# Mutating a minibinder against LSm6

The target was the U6 snRNA-associated Sm-like protein LSm6.

Target sequence: MFPLESYKMSRRQTPSEFLKQIIGRPVVVKLNSGVDYRGVLACLDGYMNIALEQTEEYVNGQLKNKYGDAFIRGNNVLYISTQKRRI

Starting binder: NDDEEYEEAIEKILEIIREIIEEILEALGEDESIIEIYISMLYEILADMDNGQLVFVRLPLSEDGTVNLDLAFIRDEDGKLYAFVNGVEITVN

Backbone model:
């Protein structure tokens, strides 16, 4: 049994609905391998397959490649984060 | 102060998530040693979130990757943290 039953359940946001909020925004996609992709989130599907624009590949914090459009298979994705605002 | 409140929210949310992961792994008969790795990773992600950031995390729980935990985090412009486990909001405070 999940402990969520003891908490208020007032809001729902499916993974698909959540990810739609970030389409068009700069993101970091962290893969299970530890590789990072930075780019603008162009689209995604229900299997976490991701299309990025203006894509850069980072390994161990170092830029390794630049791509235009890139496709990332969802089974490789660990997390997706919007990029921090530059101030 | 605000930094202490944010750290407290992280700790409360992660304790709930830890309990969820523990129950799932026990039901699957999977090794629970991954729990601390996942919780440590989540803490680092959450502690590094700026106001206005959104993060989505998928945690594989079974060896074959068929059982996953989907986590979504929002830090709003006021710095308040919202967390969702498989699409259901966890409310703390």
């Amino acid at each position: 049994m999940f402990p969520l039953e003891s908490y208020k359940m007032s809001r729902r946001q499916t993974p698909s609905e959540f990810l739609k909020q970030i389409i068009g925004r700069p993101v970091v996609v962290k893969l299970n391998s530890g590789v990072d992709y930075r780019g603008v989130l162009a689209c995604l599907d229900g299997y976490m397959n991701i299309a990025l624009e203006q894509t850069e590949e980072y390994v161990n914090g170092q830029l390794k490649n630049k791509y235009g459009d890139a496709f990332i298979r969802g089974n490789n994705v660990l997390y997706i984060s919007t990029q921090k605002r530059r101030i | 102060n605000d930094d202490e409140e944010y750290e407290e929210a992280i700790e409360k949310i992660l304790e709930i998530i830890r309990e969820i992961i523990e129950e799932i792994l026990e039901a699957l008969g999977e090794d629970e040693s991954i729990i601390e790795i996942y919780i440590s990773m989540l803490y680092e992600i959450l502690a590094d979130m700026d106001n206005g950031q959104l993060v989505f995390v998928r945690l594989p729980l079974s060896e074959d990757g068929t059982v996953n935990l989907d986590l979504a985090f929002i830090r709003d412009e006021d710095g308040k943290l919202y967390a969702f486990v498989n699409g259901v909001e966890i409310t703390v405070n």

All structures and effects described here were computed from models of the binding interface, and none was measured.

## The first strand

Round 1 made R58L in the binder's first strand, where the arginine shared a backbone hydrogen bond with target L78. On a quick pass, the mutation seemed to hurt predicted binding, so the starting design remained the parent. Leucine rested against target M48, but the backbone bond was gone, and binder D48 and Q53 lost hold of target K84. The new hydrophobic contact probably could not repay those losses.

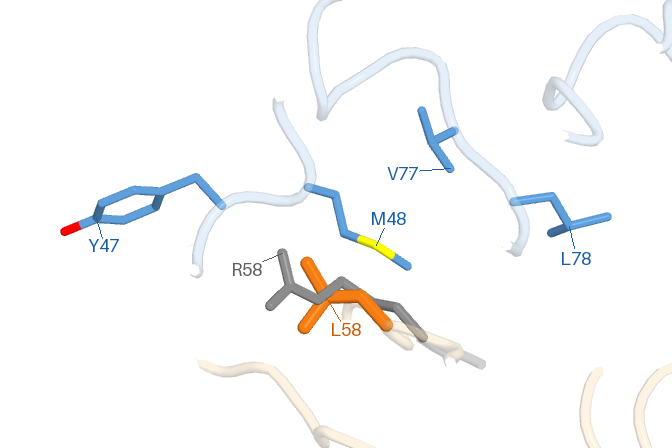
R58L near target M48 and L78, with the old side chain gray, the new one orange and target residues blue. Each close-up shows one of several predicted models, with close polar atoms joined by dashes; the text counts only contacts that most of the models share.

Round 2 tried V57G, at a valine that lay against target Y79. Taken on its own, it appeared to disfavor binding in the model. Glycine only grazed target L78 and Y79, and the salt bridge from binder E77 to target R85 disappeared. Valine suits a strand, so removing it likely cost both contact and stiffness.

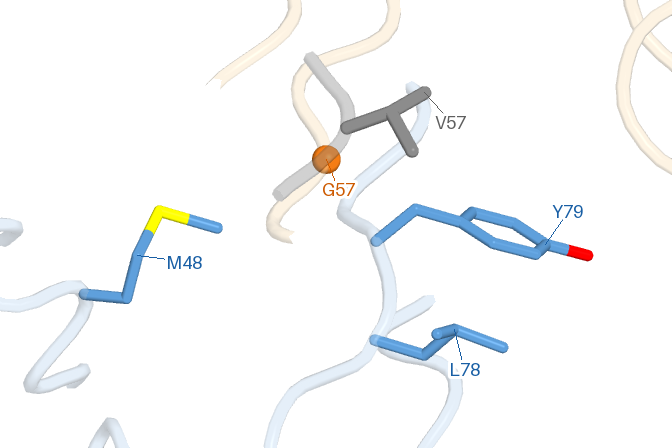
V57G beside target L78 and Y79.

Round 3 combined L54W and F56L. Binder L54 had touched target F18, Q21, I22 and T82, while binder F56 sat among target P15, F18, L19 and M48. The variant was predicted to keep about the parent's affinity and was not adopted. Tryptophan retained the contacts at 54, while leucine at 56 reached only target F18 and I80. A gain may have offset a loss, but the two were not separated.

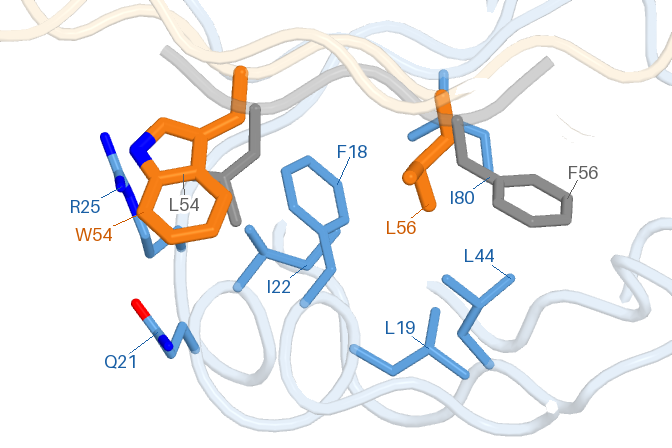
L54W and F56L with target F18, L19, Q21, I22 and I80.

## The helices and the start of the strand

Round 4 introduced E19Y in the binder's first helix, at a position with no lasting target contact. At first look, it seemed binding-neutral in the prediction, and the parent stayed. Tyrosine found no partner either. Binder I16 lost its contact with target Y7, apparently at little cost.

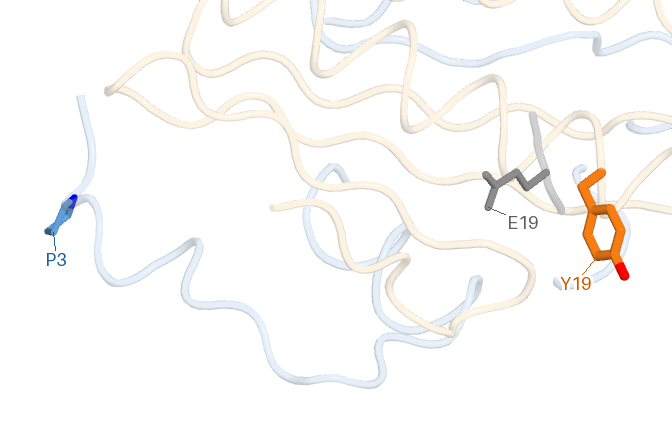
E19Y shown with target P3.

Round 5 made M41K in the second helix, where methionine leaned on target L78. By itself, this appeared to disfavor modelled binding strongly. Lysine hardly reached that leucine, and the likely problem was a charge placed where a nonpolar side chain had covered a hydrophobic surface.

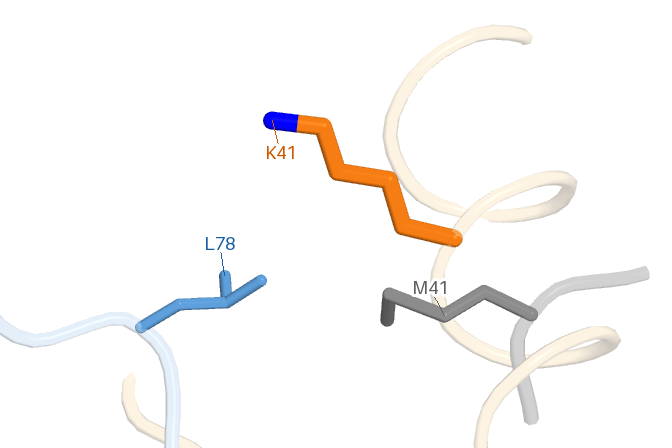
M41K beside target L78.

Round 6 tested D48N in the same helix. The aspartate had held target K84 through a salt bridge and a hydrogen bond from its own backbone. The variant was expected to lose affinity. Asparagine kept neither interaction despite its similar size, which pointed to the negative charge as the useful feature.

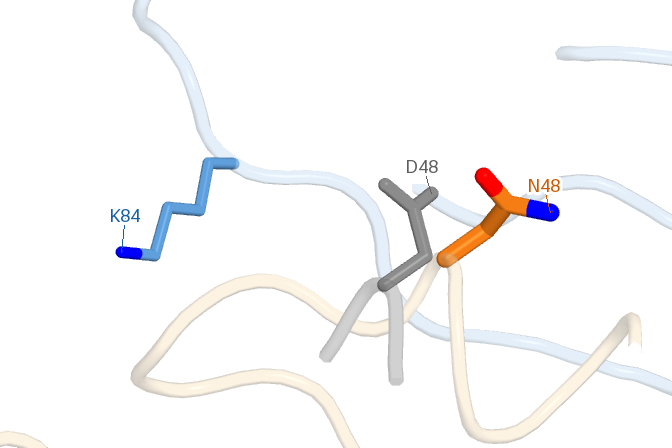
D48N with target K84.

Round 7 paired I24Y with G52W. Binder I24 had no stable target contact, while the backbone of binder G52 hydrogen-bonded to target R25. A quick read suggested that the pair hurt predicted binding badly. The tyrosine made no steady contact, and the tryptophan merely brushed target S81 and T82. The bond to target R25 went, as did the links from binder D48 to target K84. Crowding at the former glycine was plausible, though neither mutation was tested alone.

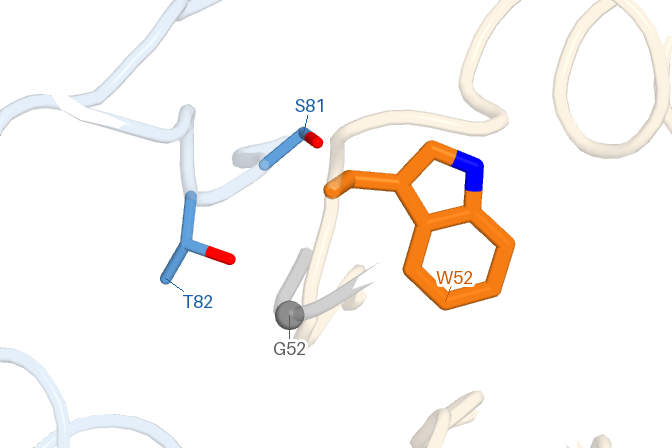
G52W near target S81 and T82, with the old binder laid onto the new pose.

## The strand and its flanking contacts

Round 8 made L54Y, at the leucine that touched target F18, Q21, I22 and T82. In isolation, it appeared to favor computed binding, and it became the new parent. Tyrosine kept the same neighbors and the backbone bonds to target T82, so the contacts alone did not explain the gain. A ring may have filled the site better, which would also fit the tolerance of tryptophan in round 3.

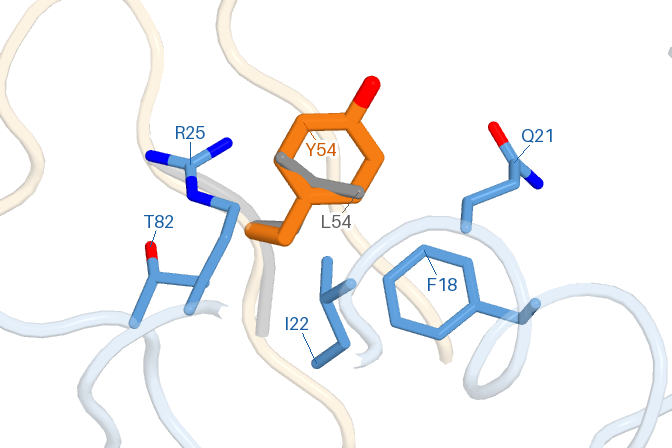
L54Y among target F18, Q21, I22, R25 and T82.

Round 9 tried E89Y in a binder loop, where glutamate lay along target R11 and shared a backbone hydrogen bond with it. The variant was predicted to lose a great deal of affinity. Tyrosine only skimmed target M9 and R11, without the backbone bond. A flexible acid probably suited this arginine-bearing stretch better than a bulky neutral ring.

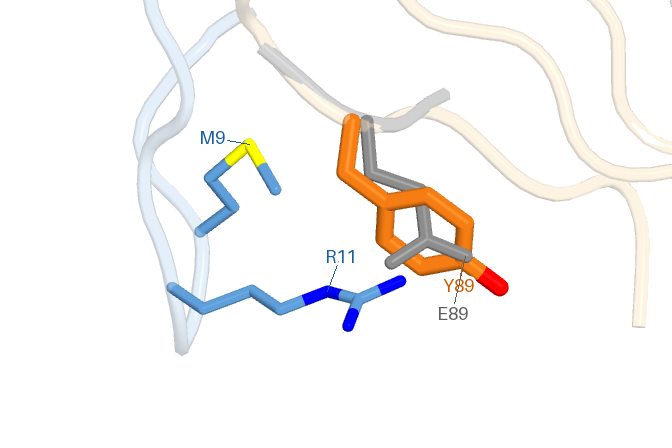
E89Y near target M9 and R11, with the old binder superimposed on the new pose.

Round 10 made D48S, at the aspartate paired with target K84. On a quick pass, serine seemed to hurt predicted binding. It formed no lasting target contact, and binder E89 also stopped resting against target R11. As with asparagine, a neutral polar group apparently could not stand in for the charge.

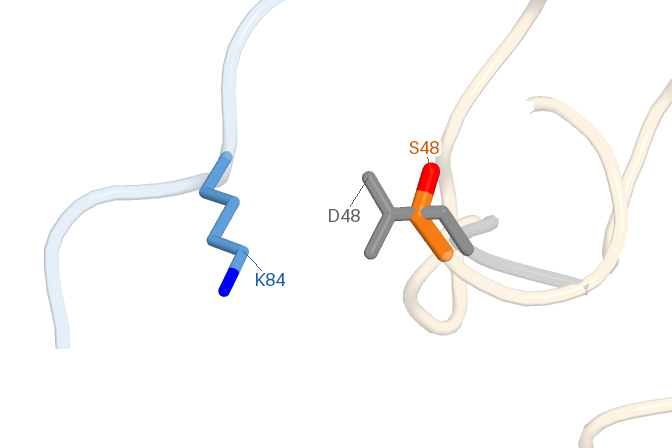
D48S with target K84.

Round 11 tested V55L, at a strand valine that contacted target S81. Taken alone, it appeared to favor binding in the model, and it joined L54Y in the parent. Leucine touched both target S81 and Y79, although binder Q53 lost a hydrogen bond to that serine. The extra reach to the aromatic ring likely outweighed the loss.

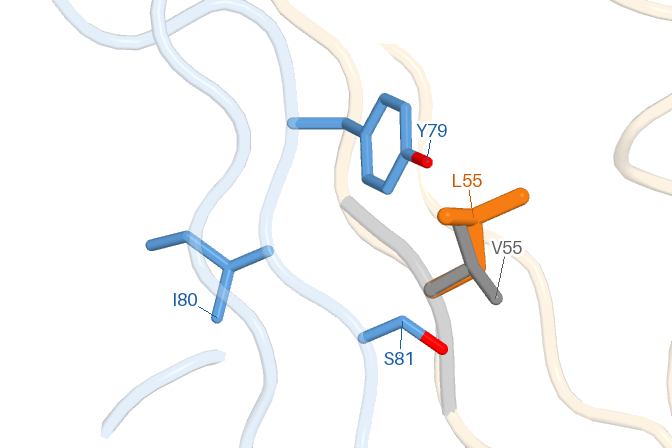
V55L across from target Y79, I80 and S81.

## The surfaces around target F18 and Y79

Round 12 introduced A72E in the binder's second strand, where alanine sat against target F18. The variant was expected to lose much of the parent's affinity. Glutamate hydrogen-bonded to target S16 instead, and the pose shifted. Some contacts formed elsewhere, but binder G52, Y54 and F56 lost target R25, Q21 and P15, respectively. A long, charged side chain probably could not occupy the small nonpolar space beside the ring.

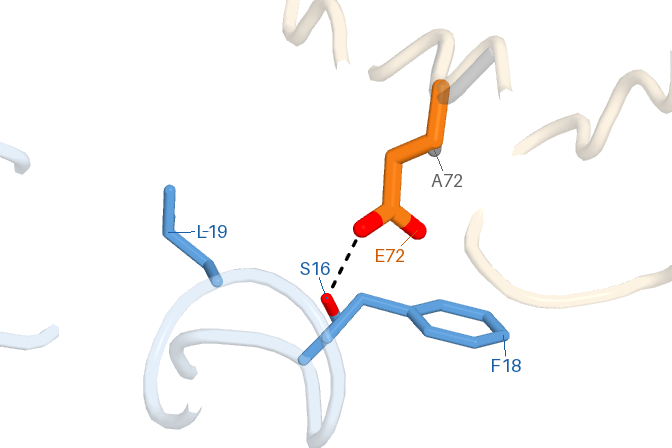
A72E with target S16, F18 and L19, the old binder overlaid on the new pose.

Round 13 made L55W, at the leucine spanning target Y79 and S81. At first look, it seemed to hurt modelled binding. Tryptophan kept both partners, but binder M41, I45 and F56 came away from target L78, Y79 and L19, respectively. The large ring may have propped the surfaces apart, making leucine the best fit of the three residues tried here.

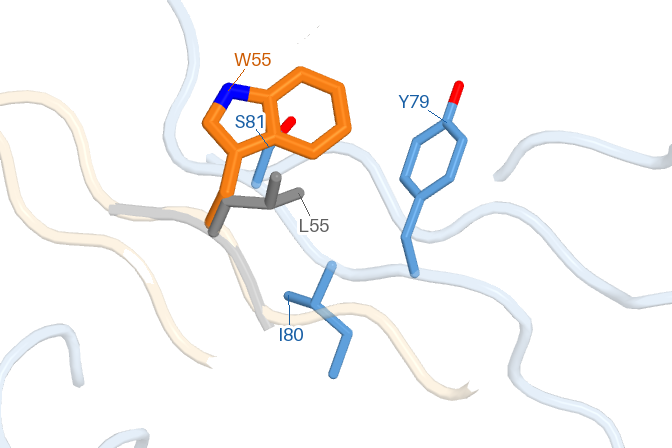
L55W beside target Y79, I80 and S81.

Round 14 combined L55V with Y82R. The leucine had contacted target Y79 and S81, and binder Y82, in the third strand, had only grazed target R11. Together, the mutations appeared to disfavor predicted binding strongly. Valine lost target Y79, the arginine found no steady partner, and binder F84 and E89 lost contacts with target Q13 and R11, respectively. Undoing round 11 likely explained part of the drop, and a positive charge near target R11 may have added to it.

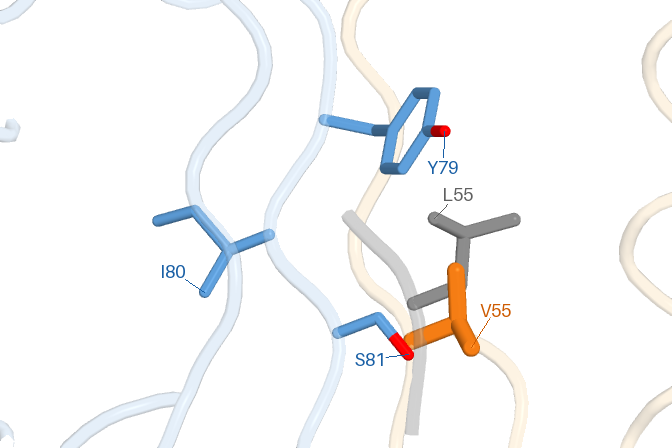
L55V with target Y79, I80 and S81.

Round 15 tried F56Y, at the phenylalanine nestled among target P15, F18, L19 and M48. The variant was predicted to lose affinity. Tyrosine retained those neighbors and the backbone bond to target I80. Elsewhere, binder Y54 gained a hydrogen bond to target Q21, while binder E89 lost its backbone bond to target R11. The local contacts gave no clear explanation, though burying a hydroxyl in a nonpolar pocket could have been costly.

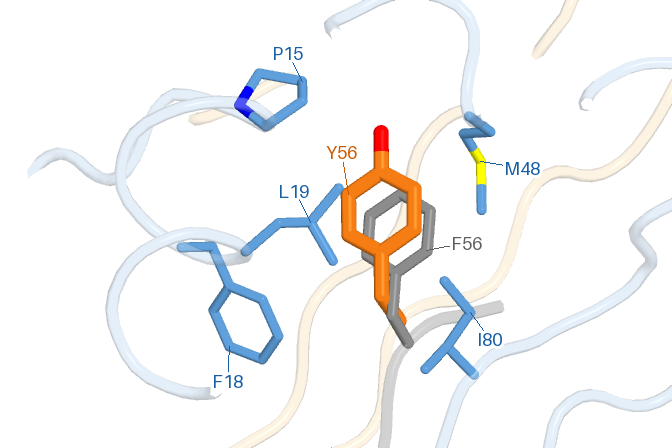
F56Y among target P15, F18, L19, M48 and I80.

## The target's basic ends

Round 16 made D48Q, again at the aspartate that bridged to target K84. A quick read suggested that it hurt computed binding. Glutamine preserved the backbone hydrogen bond but not the salt bridge. All three neutral replacements had now fared worse, strengthening the inference that the charge mattered.

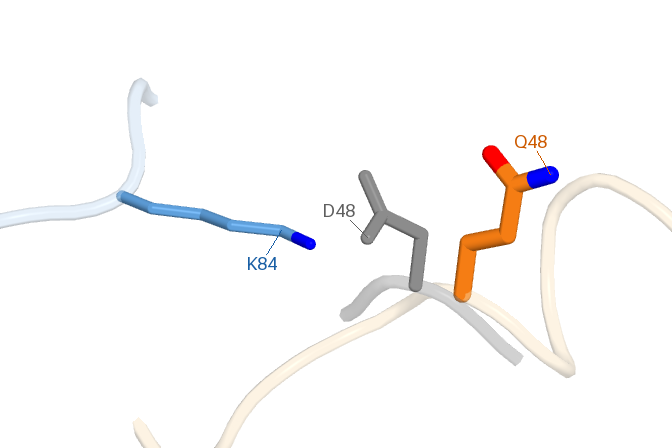
D48Q with target K84.

Round 17 paired N51D with L55V. The backbone of binder N51 had hydrogen-bonded to target R85, and the leucine had covered target Y79 and S81. Taken together, they appeared to disfavor modelled binding by a wide margin. Aspartate made no stable contact, valine kept only target S81, and binder E89 lost its interactions with target R11. The shorter side chain at 55 probably contributed, while the share due to N51D remained unresolved.

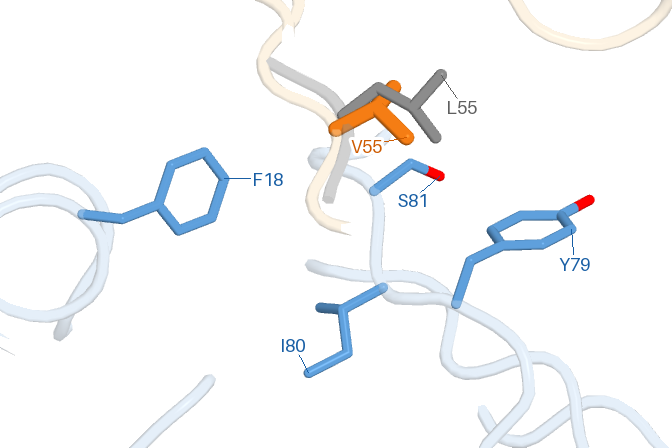
L55V near target F18, Y79, I80 and S81.

Round 18 combined N68F and V88D. Binder N68, in the second strand, had no steady target contact, and binder V88, in a loop, lightly brushed target R11 and R12. The variant was predicted to gain affinity, and both mutations entered the parent. Phenylalanine made no lasting contact, whereas aspartate formed a salt bridge with target R12, and the backbone of binder N86 bonded to that same arginine. The new charge pair was a plausible cause, but neither mutation was isolated.

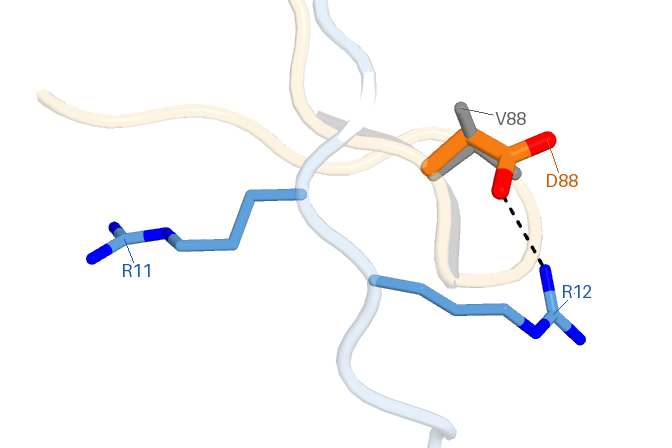
V88D with target R11 and R12, the old binder laid onto the new pose.

Round 19 tested T91E, at a loop threonine with no persistent target contact in the parent. On a quick pass, it seemed neutral for predicted binding and was not kept. Glutamate gained a hydrogen bond to target S10, which perhaps counted for little at an edge where water could compete.

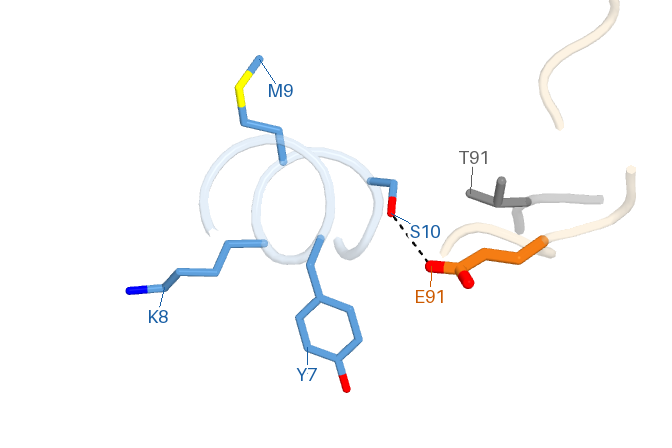
T91E near target Y7, K8, M9 and S10.

## The whole interface

The best design came from round 18 and carried L54Y, V55L, N68F and V88D. Its predicted binding was far better than that of the starting design, and its interface was modelled with confidence.

Final binder: NDDEEYEEAIEKILEIIREIIEEILEALGEDESIIEIYISMLYEILADMDNGQYLFVRLPLSEDGTVFLDLAFIRDEDGKLYAFVNGDEITVN

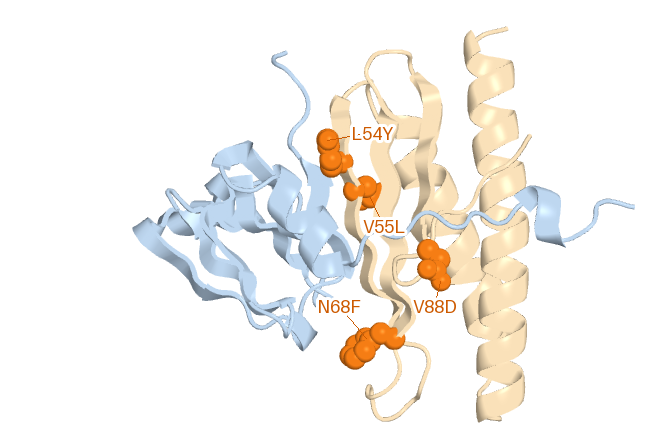
The final complex, with the target pale blue, the binder pale orange and side chains that differ from the start as orange spheres.

The predictions favored a binder strand whose backbone at 54, 56 and 58 paired with target T82, I80 and L78. Along that strand, they preferred tyrosine at 54, leucine at 55 to reach target Y79, and phenylalanine at 56 in the nonpolar pocket around target F18, with valine kept at 57 and arginine at 58. Beside it, they favored nonpolar binder residues, with methionine at 41 against target L78 and a small alanine at 72 against target F18.

Around this core, the models favored acids that actually reached a basic partner: binder D48 with target K84, binder E89 with target R11 and, less certainly, binder D88 with target R12. The binder changes they argued against were a charge at 41 or 72, a neutral residue at 48, tryptophan at 55, a ring hydroxyl at 56, glycine at 57, leucine at 58 and tyrosine at 89. Bulk at 52, an acid at 51 and arginine at 82 were also suspect, but each was seen only alongside another mutation.